# Mutating a minibinder against a DUF1844 protein

The target is a bacterial DUF1844 domain-containing protein, possibly a single domain of it. Its site combines helical surfaces, where leucines and isoleucines lie among serines and acidic residues, with neighboring loops.

Target sequence: MKCNPDLSDAPIDFSSFVISLSSSVLISLGEIPNPDTDETMVDVCLAKQTIQILEMLQEKTRGNLNDGEQELIDSILFDLRFKYVQHVKKTSH

The starting binder, a helical design of 70 residues: SKKRRRRAEIRQEVYRIMVKVLRKLPGSSEEEAEKEFESALKNDLGLSKKLIKRFVPIFRILFRIYKRSQ

Backbone model:
């Protein structure tokens, strides 16, 4: 009997890590509910900080990503920055 | 607690499945991709319909971002 499928041992890949951070930003901006609690919250500072982490990853990985990985992080950052700016504009009224 | 740690492990596996589905289906409609995602969560992780529904909004947004970059 095998007791250890490798669910907890599977290596984290770059794309799934980027997706986890993007999900955190979307939750922090109130775009989607937290899937664990089904509650909506807004934490603009956490959203900005998490976007800054993604920006740091984009810079540090320059020249080291395959086309799919590069496309993913570029597209995610473009969308998250747009959403962040839209959120800030709403709250300045 | 062990319940919170198990939830975190499940979320990580859900995110891996999201990547897998996004890479598989570059020509698919959003509805087709969602069905594939939901089916994969049920078949691969055994998640309840209720829990699967909570991840669909995240998947939709990511699918739209990914599709735009194609």

All structures and effects here come from computational prediction, not measurement. Each trial mutates the incumbent, the best binder so far, and is judged against it.

## Trial 1: R16Q, K24D, R54G

Are R16Q, K24D and R54G tolerated without loss of affinity? No, predicted affinity falls. In the incumbent, binder Arg16 hydrogen-bonds to the backbone of target Ala10, and binder Arg54 to that of target Pro35 and Asp36. Binder Lys24 has no lasting partner. The variant cannot be placed reliably, so lost hydrogen bonds are only a possible cause. The starting design stays.

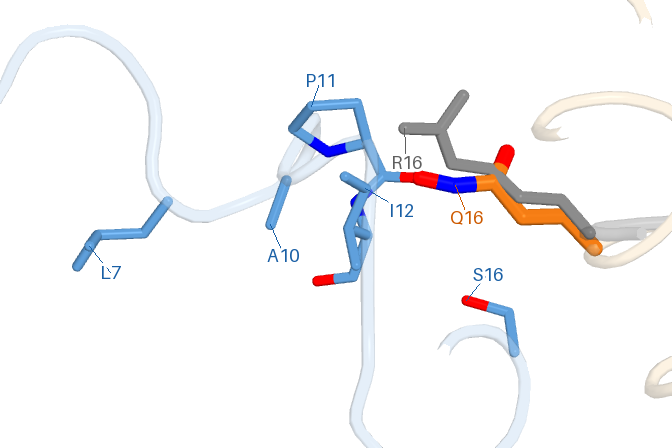
R16Q near target Ala10, Pro11 and Ile12, with the old side chain gray, the new one orange and target residues blue. Only one of the repeated predictions is pictured each time, with dashes for its possible hydrogen bonds; a bond that most other predictions lack is treated as absent in the text.

## Trial 2: R7L, R54G, Y66F

Is binding gained or reduced with R7L, R54G and Y66F? Sharply reduced, by prediction. Binder Arg7 and Tyr66 only graze the target, whereas Arg54, in helix 3, rests against target Pro35 and Asp38. Glycine removes that side chain and may loosen the helix, though the variant's binding geometry is too uncertain to confirm this.

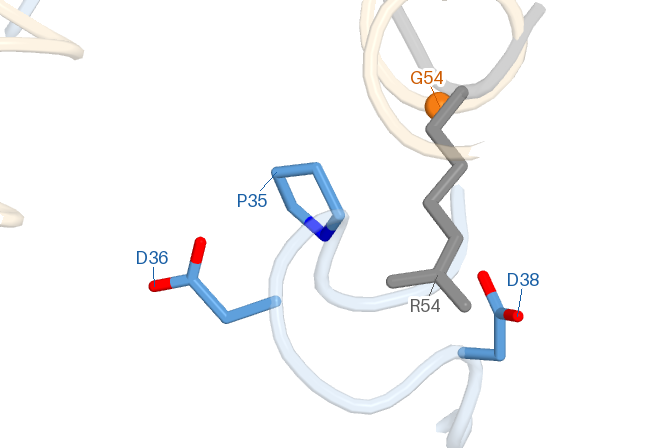
R54G beside target Pro35, Asp36 and Asp38.

## Trial 3: Q12A, L22I, I65L

Would Q12A, L22I and I65L hurt how this binder sticks to the target? Yes, they are predicted to hurt badly. Binder Gln12 and Leu22 make marginal contact, while Ile65 sits against target Ser75, Ile76 and Asp79. Leucine branches differently and may fit less well, but no dependable complex emerges to separate the mutations.

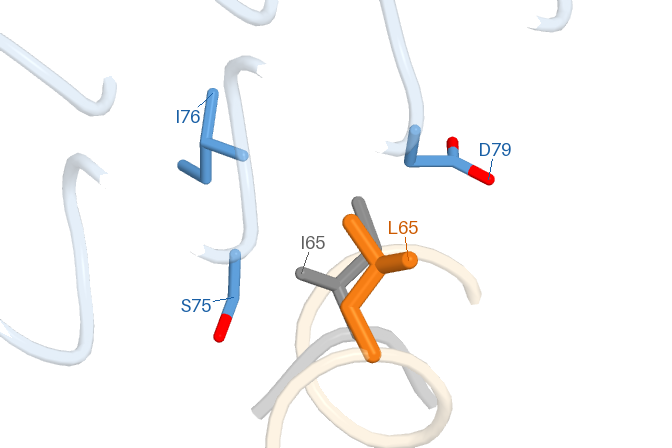
I65L beside target Ser75, Ile76 and Asp79.

## Trial 4: R23F, P57K, Y66F

Are R23F, P57K and Y66F tolerated without loss of affinity? Yes, and predicted affinity even improves. Binder Arg23 only skims target Asp13 and Ser15; Phe23 instead lies against target Gly68 and Leu72. Binder Phe66, lacking tyrosine's hydroxyl, settles onto target Glu71 and Leu72, so both rings plausibly help bury that leucine. Binder Lys57 stays peripheral, and Arg54 loses its hydrogen bond to target Asp36. All three mutations carry forward.

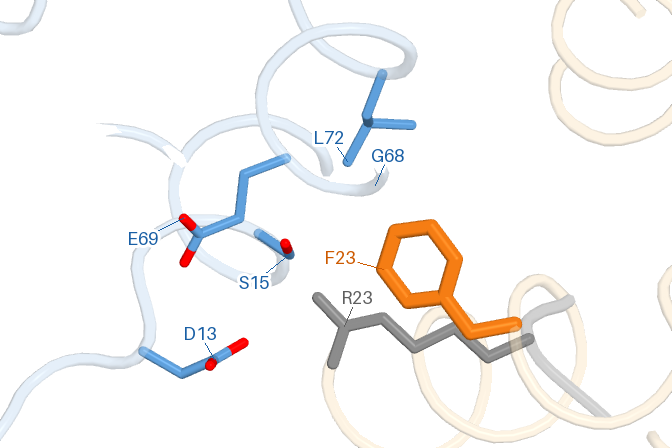
R23F with target Asp13, Ser15, Gly68 and Leu72.

## Trial 5: M18I, S69A, Q70H

Is binding gained or reduced with M18I, S69A and Q70H? Neither; computed binding is about the same. Binder Ile18 meets target Ile19 more fully than methionine does. Binder Ala69 gives up serine's hydrogen bond to target Glu71, while the new His70 forms one there. These changes may offset each other, and the incumbent stays.

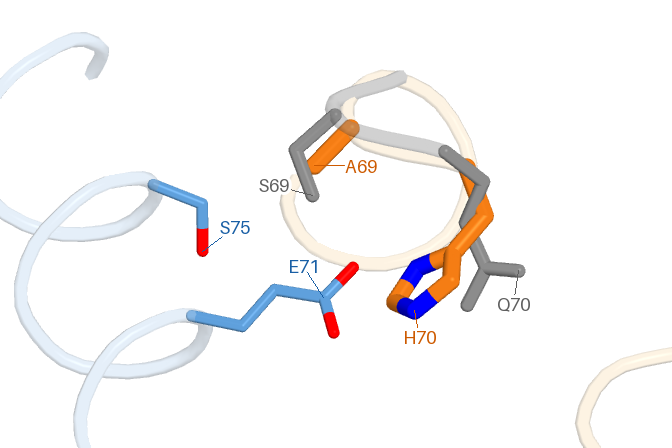
S69A and Q70H beside target Glu71 and Ser75.

## Trial 6: Y15D, M18I, E34V

Would Y15D, M18I and E34V hurt the binder's hold? No, they are actually predicted to help. Binder Asp15 keeps tyrosine's contact with target Ile19 and Ser20 but no longer reaches Ser23. Binder Ile18 and Val19 now press on target Ile19, and binder Leu62 gains target Leu26. Removing the bulky ring may let these hydrophobic surfaces close together, though no mutation is isolated. Binder Val34, in helix 2, makes no consistent contact. This becomes the incumbent.

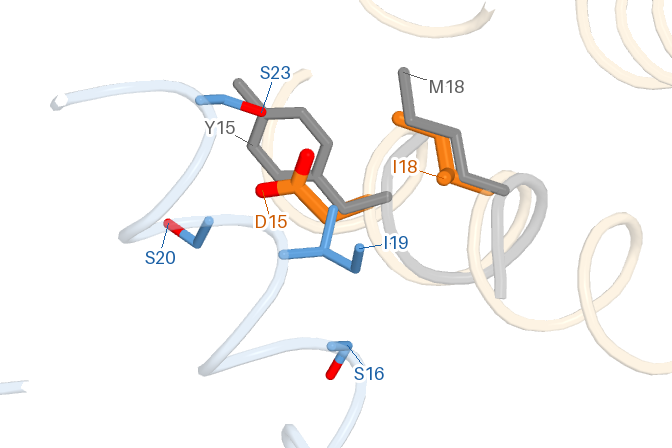
Y15D and M18I near target Ile19, Ser20 and Ser23.

## Trial 7: R7L, S69A, Q70H

Can the binder take R7L, S69A and Q70H without losing affinity? No, modelled affinity drops. Binder Leu7 leans on target Asp36, offering a carboxylate only hydrocarbon. Binder Ala69 largely withdraws from target Ser75, and the new His70 merely brushes target Glu71. Binder Leu62 also loses target Leu26, and any of these changes could contribute.

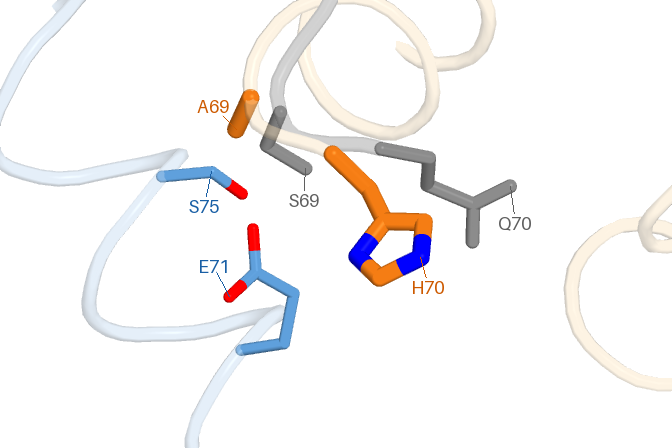
S69A and Q70H with target Glu71 and Ser75.

## Trial 8: D15L, R16K, I65V

Is binding gained or reduced with D15L, R16K and I65V? Greatly reduced, in the prediction. Binder Arg16 touches only lightly, but Asp15 rests on target Ile19 and Ser20, and binder Ile65 on the helix bearing target Ile76. Those two positions are the likelier causes, although the variant has no trustworthy placement.

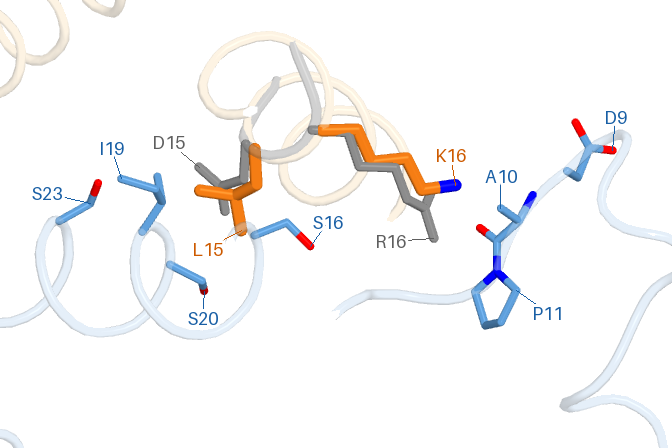
D15L and R16K, laid onto the incumbent's pose, near target Ala10, Ile19 and Ser20.

## Trial 9: F55D, I61T, F66M

Would F55D, I61T and F66M hurt binding? Yes, a large loss is expected. In the incumbent, binder Phe55 covers target Pro35, binder Ile61 meets target Leu26 and Ile32, and binder Phe66 meets target Glu71 and Leu72. Two polar replacements and a flexible methionine probably erode this hydrophobic face of helix 3. How the variant sits is unresolved.

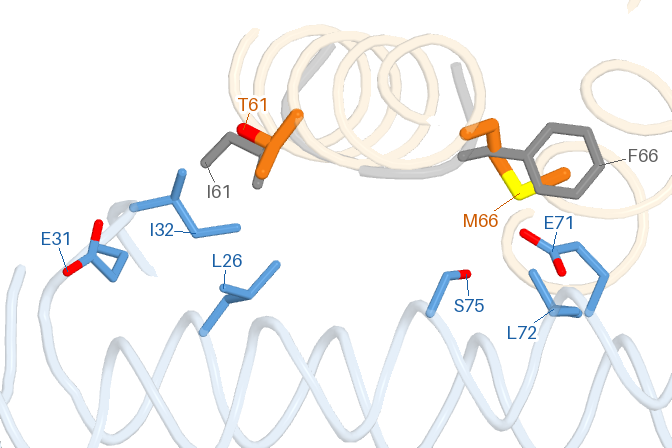
I61T and F66M, laid onto the incumbent's pose, near target Leu26, Ile32 and Leu72.

## Trial 10: Q12A, D15Y, F23R

Are Q12A, D15Y and F23R tolerated without loss of affinity? No, much predicted affinity is lost. Binder Tyr15 regains target Ser23, while binder Ala12 loses a faint touch on target Ile12. Binder Arg23 leaves target Gly68 and Leu72 to hydrogen-bond with Ser15. That seems a poor trade: binder Phe66 also loses target Leu72, binder Leu62 loses target Leu26, and binder Arg68 loses its salt bridge to target Asp79.

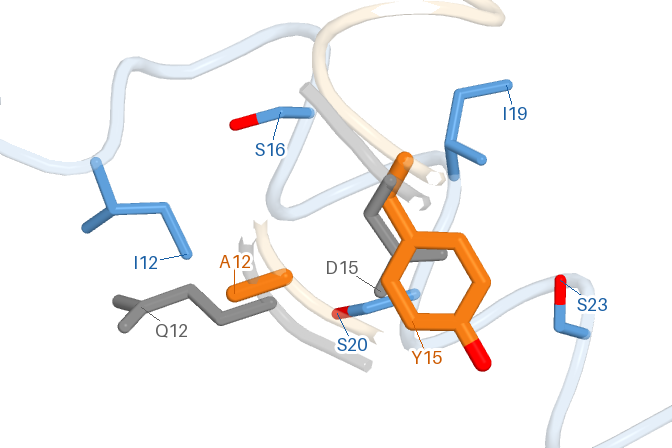
D15Y and Q12A near target Ile12, Ile19 and Ser23.

## Trial 11: D15N, R68Y

Is binding gained or reduced with D15N and R68Y? Reduced, as modelled. Binder Asn15 keeps aspartate's contacts with target Ile19 and Ser20, but the neutral Tyr68 cannot replace arginine's salt bridge to target Asp79. That is a plausible cost, although binder Leu62 also slips off target Leu26 as binder Arg7 moves onto target Asp36.

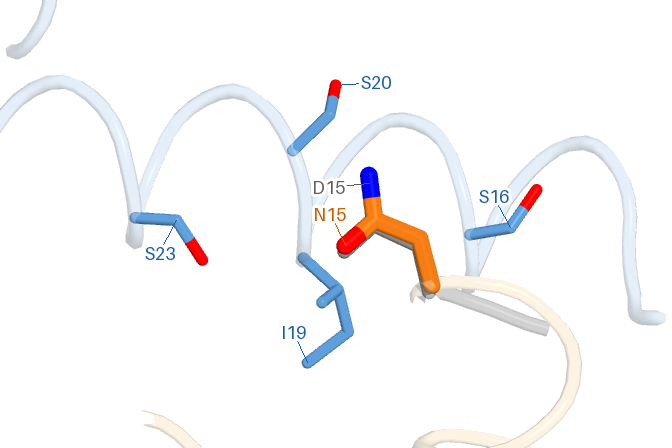
D15N beside target Ile19 and Ser20.

## Trial 12: V19L, F55H, I65M

Would V19L, F55H and I65M hurt how the binder sticks? Yes, the predicted harm is large. Binder Leu19 trades target Ile19 for Ile12, and binder Met65 leaves target Ser75 while reaching Leu80 and Lys83. The more polar His55 stays on target Pro35. Binder Phe23 loses target Leu72, suggesting that the longer side chains disturb the wider fit.

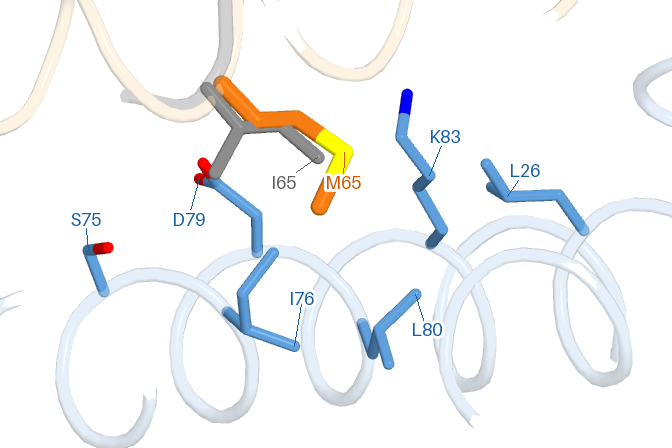
I65M among target Ser75, Ile76, Asp79, Leu80 and Lys83.

## Trial 13: Q12F, D15Y, S69K

Does affinity hold up with Q12F, D15Y and S69K? No, it is computed to fall. Binder Phe12 gains target Ser16, binder Tyr15 adds target Ser23, and binder Lys69 keeps serine's contact with target Ser75. Yet binder Leu62 again parts from target Leu26. Extra contact with small polar serines may not repay lost hydrophobic burial.

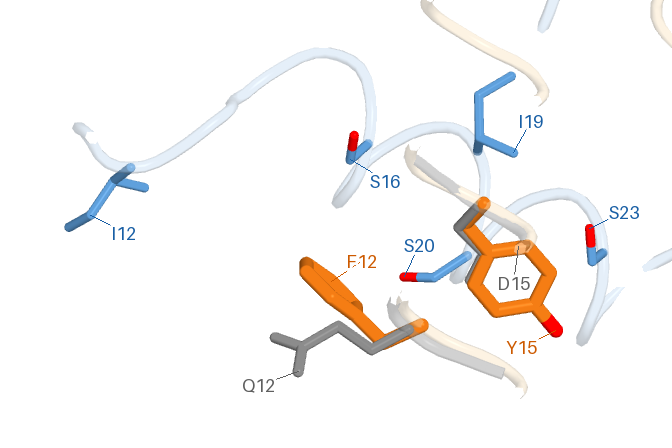
D15Y and Q12F near target Ser16, Ile19 and Ser23.

## Trial 14: D15N, L22E, L51E

Is binding gained or reduced with D15N, L22E and L51E? Predicted binding is heavily reduced. Binder Asn15 keeps the same partners, while the glutamates lose the leucines' slight contacts with target Ile19 and Pro35. Charge here may upset the binder's own packing. Consistent with a shift, its helix 1 gains contacts, while its Arg54 and Leu62 lose target Asp38 and Leu26, respectively.

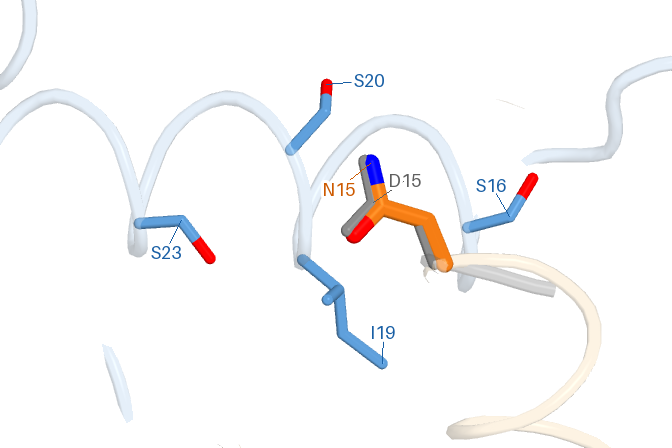
D15N with target Ser16, Ile19, Ser20 and Ser23.

## Trial 15: Q12A, K57H, I65V

Would Q12A, K57H and I65V weaken the binder's hold? Yes, severely, by prediction. Binder Gln12 and Lys57 sit at the fringe, near target Ile12 and Asp38, respectively. Valine shortens the well-seated binder Ile65 by a carbon, perhaps covering target Ile76 less well. Without a credible bound structure, that remains a guess.

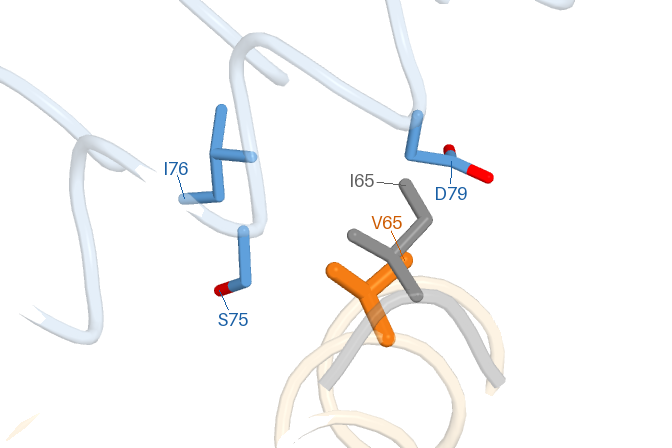
I65V beside target Ser75, Ile76 and Asp79.

## Trial 16: R7E, I65V, R68K

Are R7E, I65V and R68K tolerated without loss of affinity? No, modelled affinity falls steeply. Binder Glu7 brings negative charge near target Asp36, and binder Lys68, though positive, fails to keep the salt bridge to target Asp79. Binder Val65 retains isoleucine's partners, but Ile61 loses target Ile32. Poorer electrostatics and looser packing may both contribute.

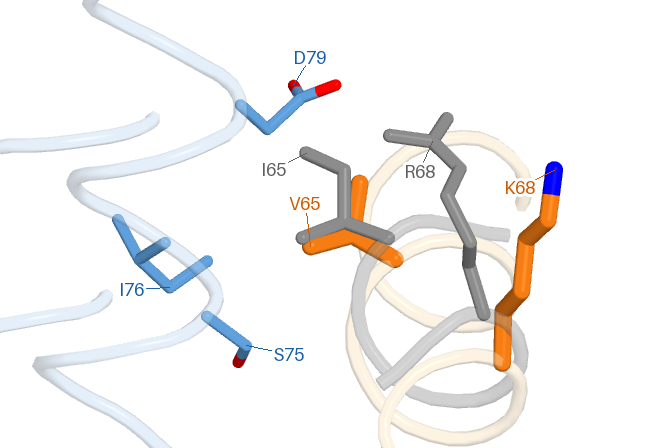
I65V and R68K near target Ser75, Ile76 and Asp79.

## Trial 17: R16Q, P26V

Is binding gained or reduced with R16Q and P26V? Gained, according to the prediction. Binder Gln16, like arginine, only brushes target Ala10, Pro11, Ile12 and Ser16. Binder loop position 26 has no stable partner before or after, so these contacts do not explain the gain. Both mutations are kept, which suggests R16Q need not be the cause of the loss in trial 1.

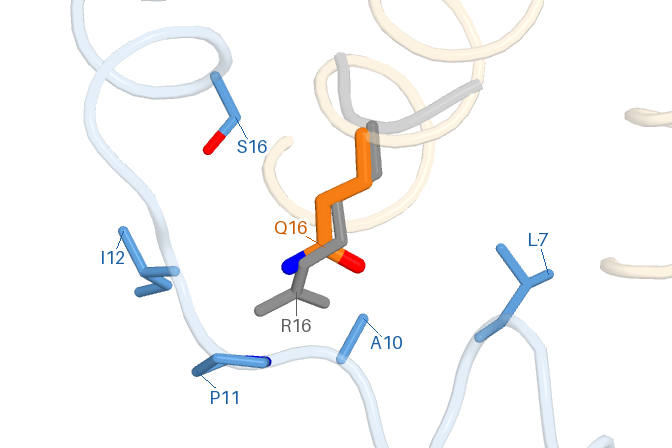
R16Q near target Ala10, Pro11, Ile12 and Ser16.

## The resulting design

The best design comes from trial 17 and is predicted to bind far better than the start, with a confidently modelled interface. It carries Y15D, R16Q, M18I, R23F, P26V, E34V, P57K and Y66F.

Its sequence: SKKRRRRAEIRQEVDQIIVKVLFKLVGSSEEEAVKEFESALKNDLGLSKKLIKRFVKIFRILFRIFKRSQ

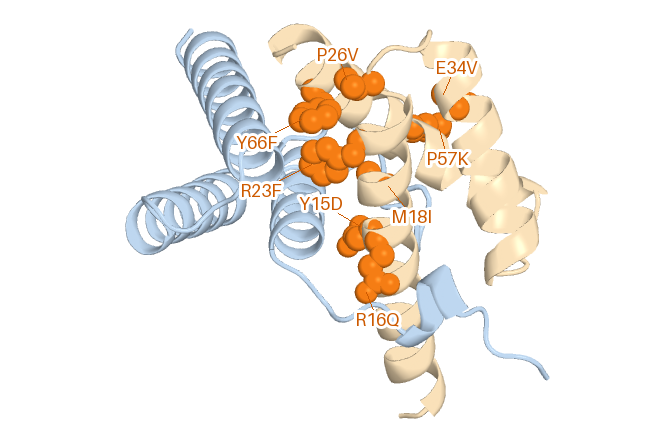
The final complex, with the target pale blue, the binder pale orange and side chains that differ from the start as orange spheres.

## What this target wants from a binder

The predictions favor a closely fitted hydrophobic face, though grouped mutations leave each individual preference an inference. In helix 1, binder Ile18 and Val19 cover target Ile19, with the compact Asp15 alongside. Binder Phe23 and Phe66 share target Leu72. In helix 3, binder Phe55, Ile58, Ile61 and Leu62 supply nonpolar side chains for target Pro35, Ile32 and Leu26, and binder Ile65 fits against target Ile76.

Around this face, the predictions favor arginine near acidic groups. Binder Arg11 pairs with target Asp36, binder Arg68 pairs with target Asp79, and binder Arg54 hydrogen-bonds to the backbone of target Pro35 beside Asp38.

On the binder, they disfavor bulk at position 15, glycine at 54, acidic residues at 7, 22, 51 or 55, and loss of the ring at 23. Even conservative swaps deserve caution: lysine for Arg68, and leucine, valine or methionine for Ile65, appear only in designs predicted to bind far worse.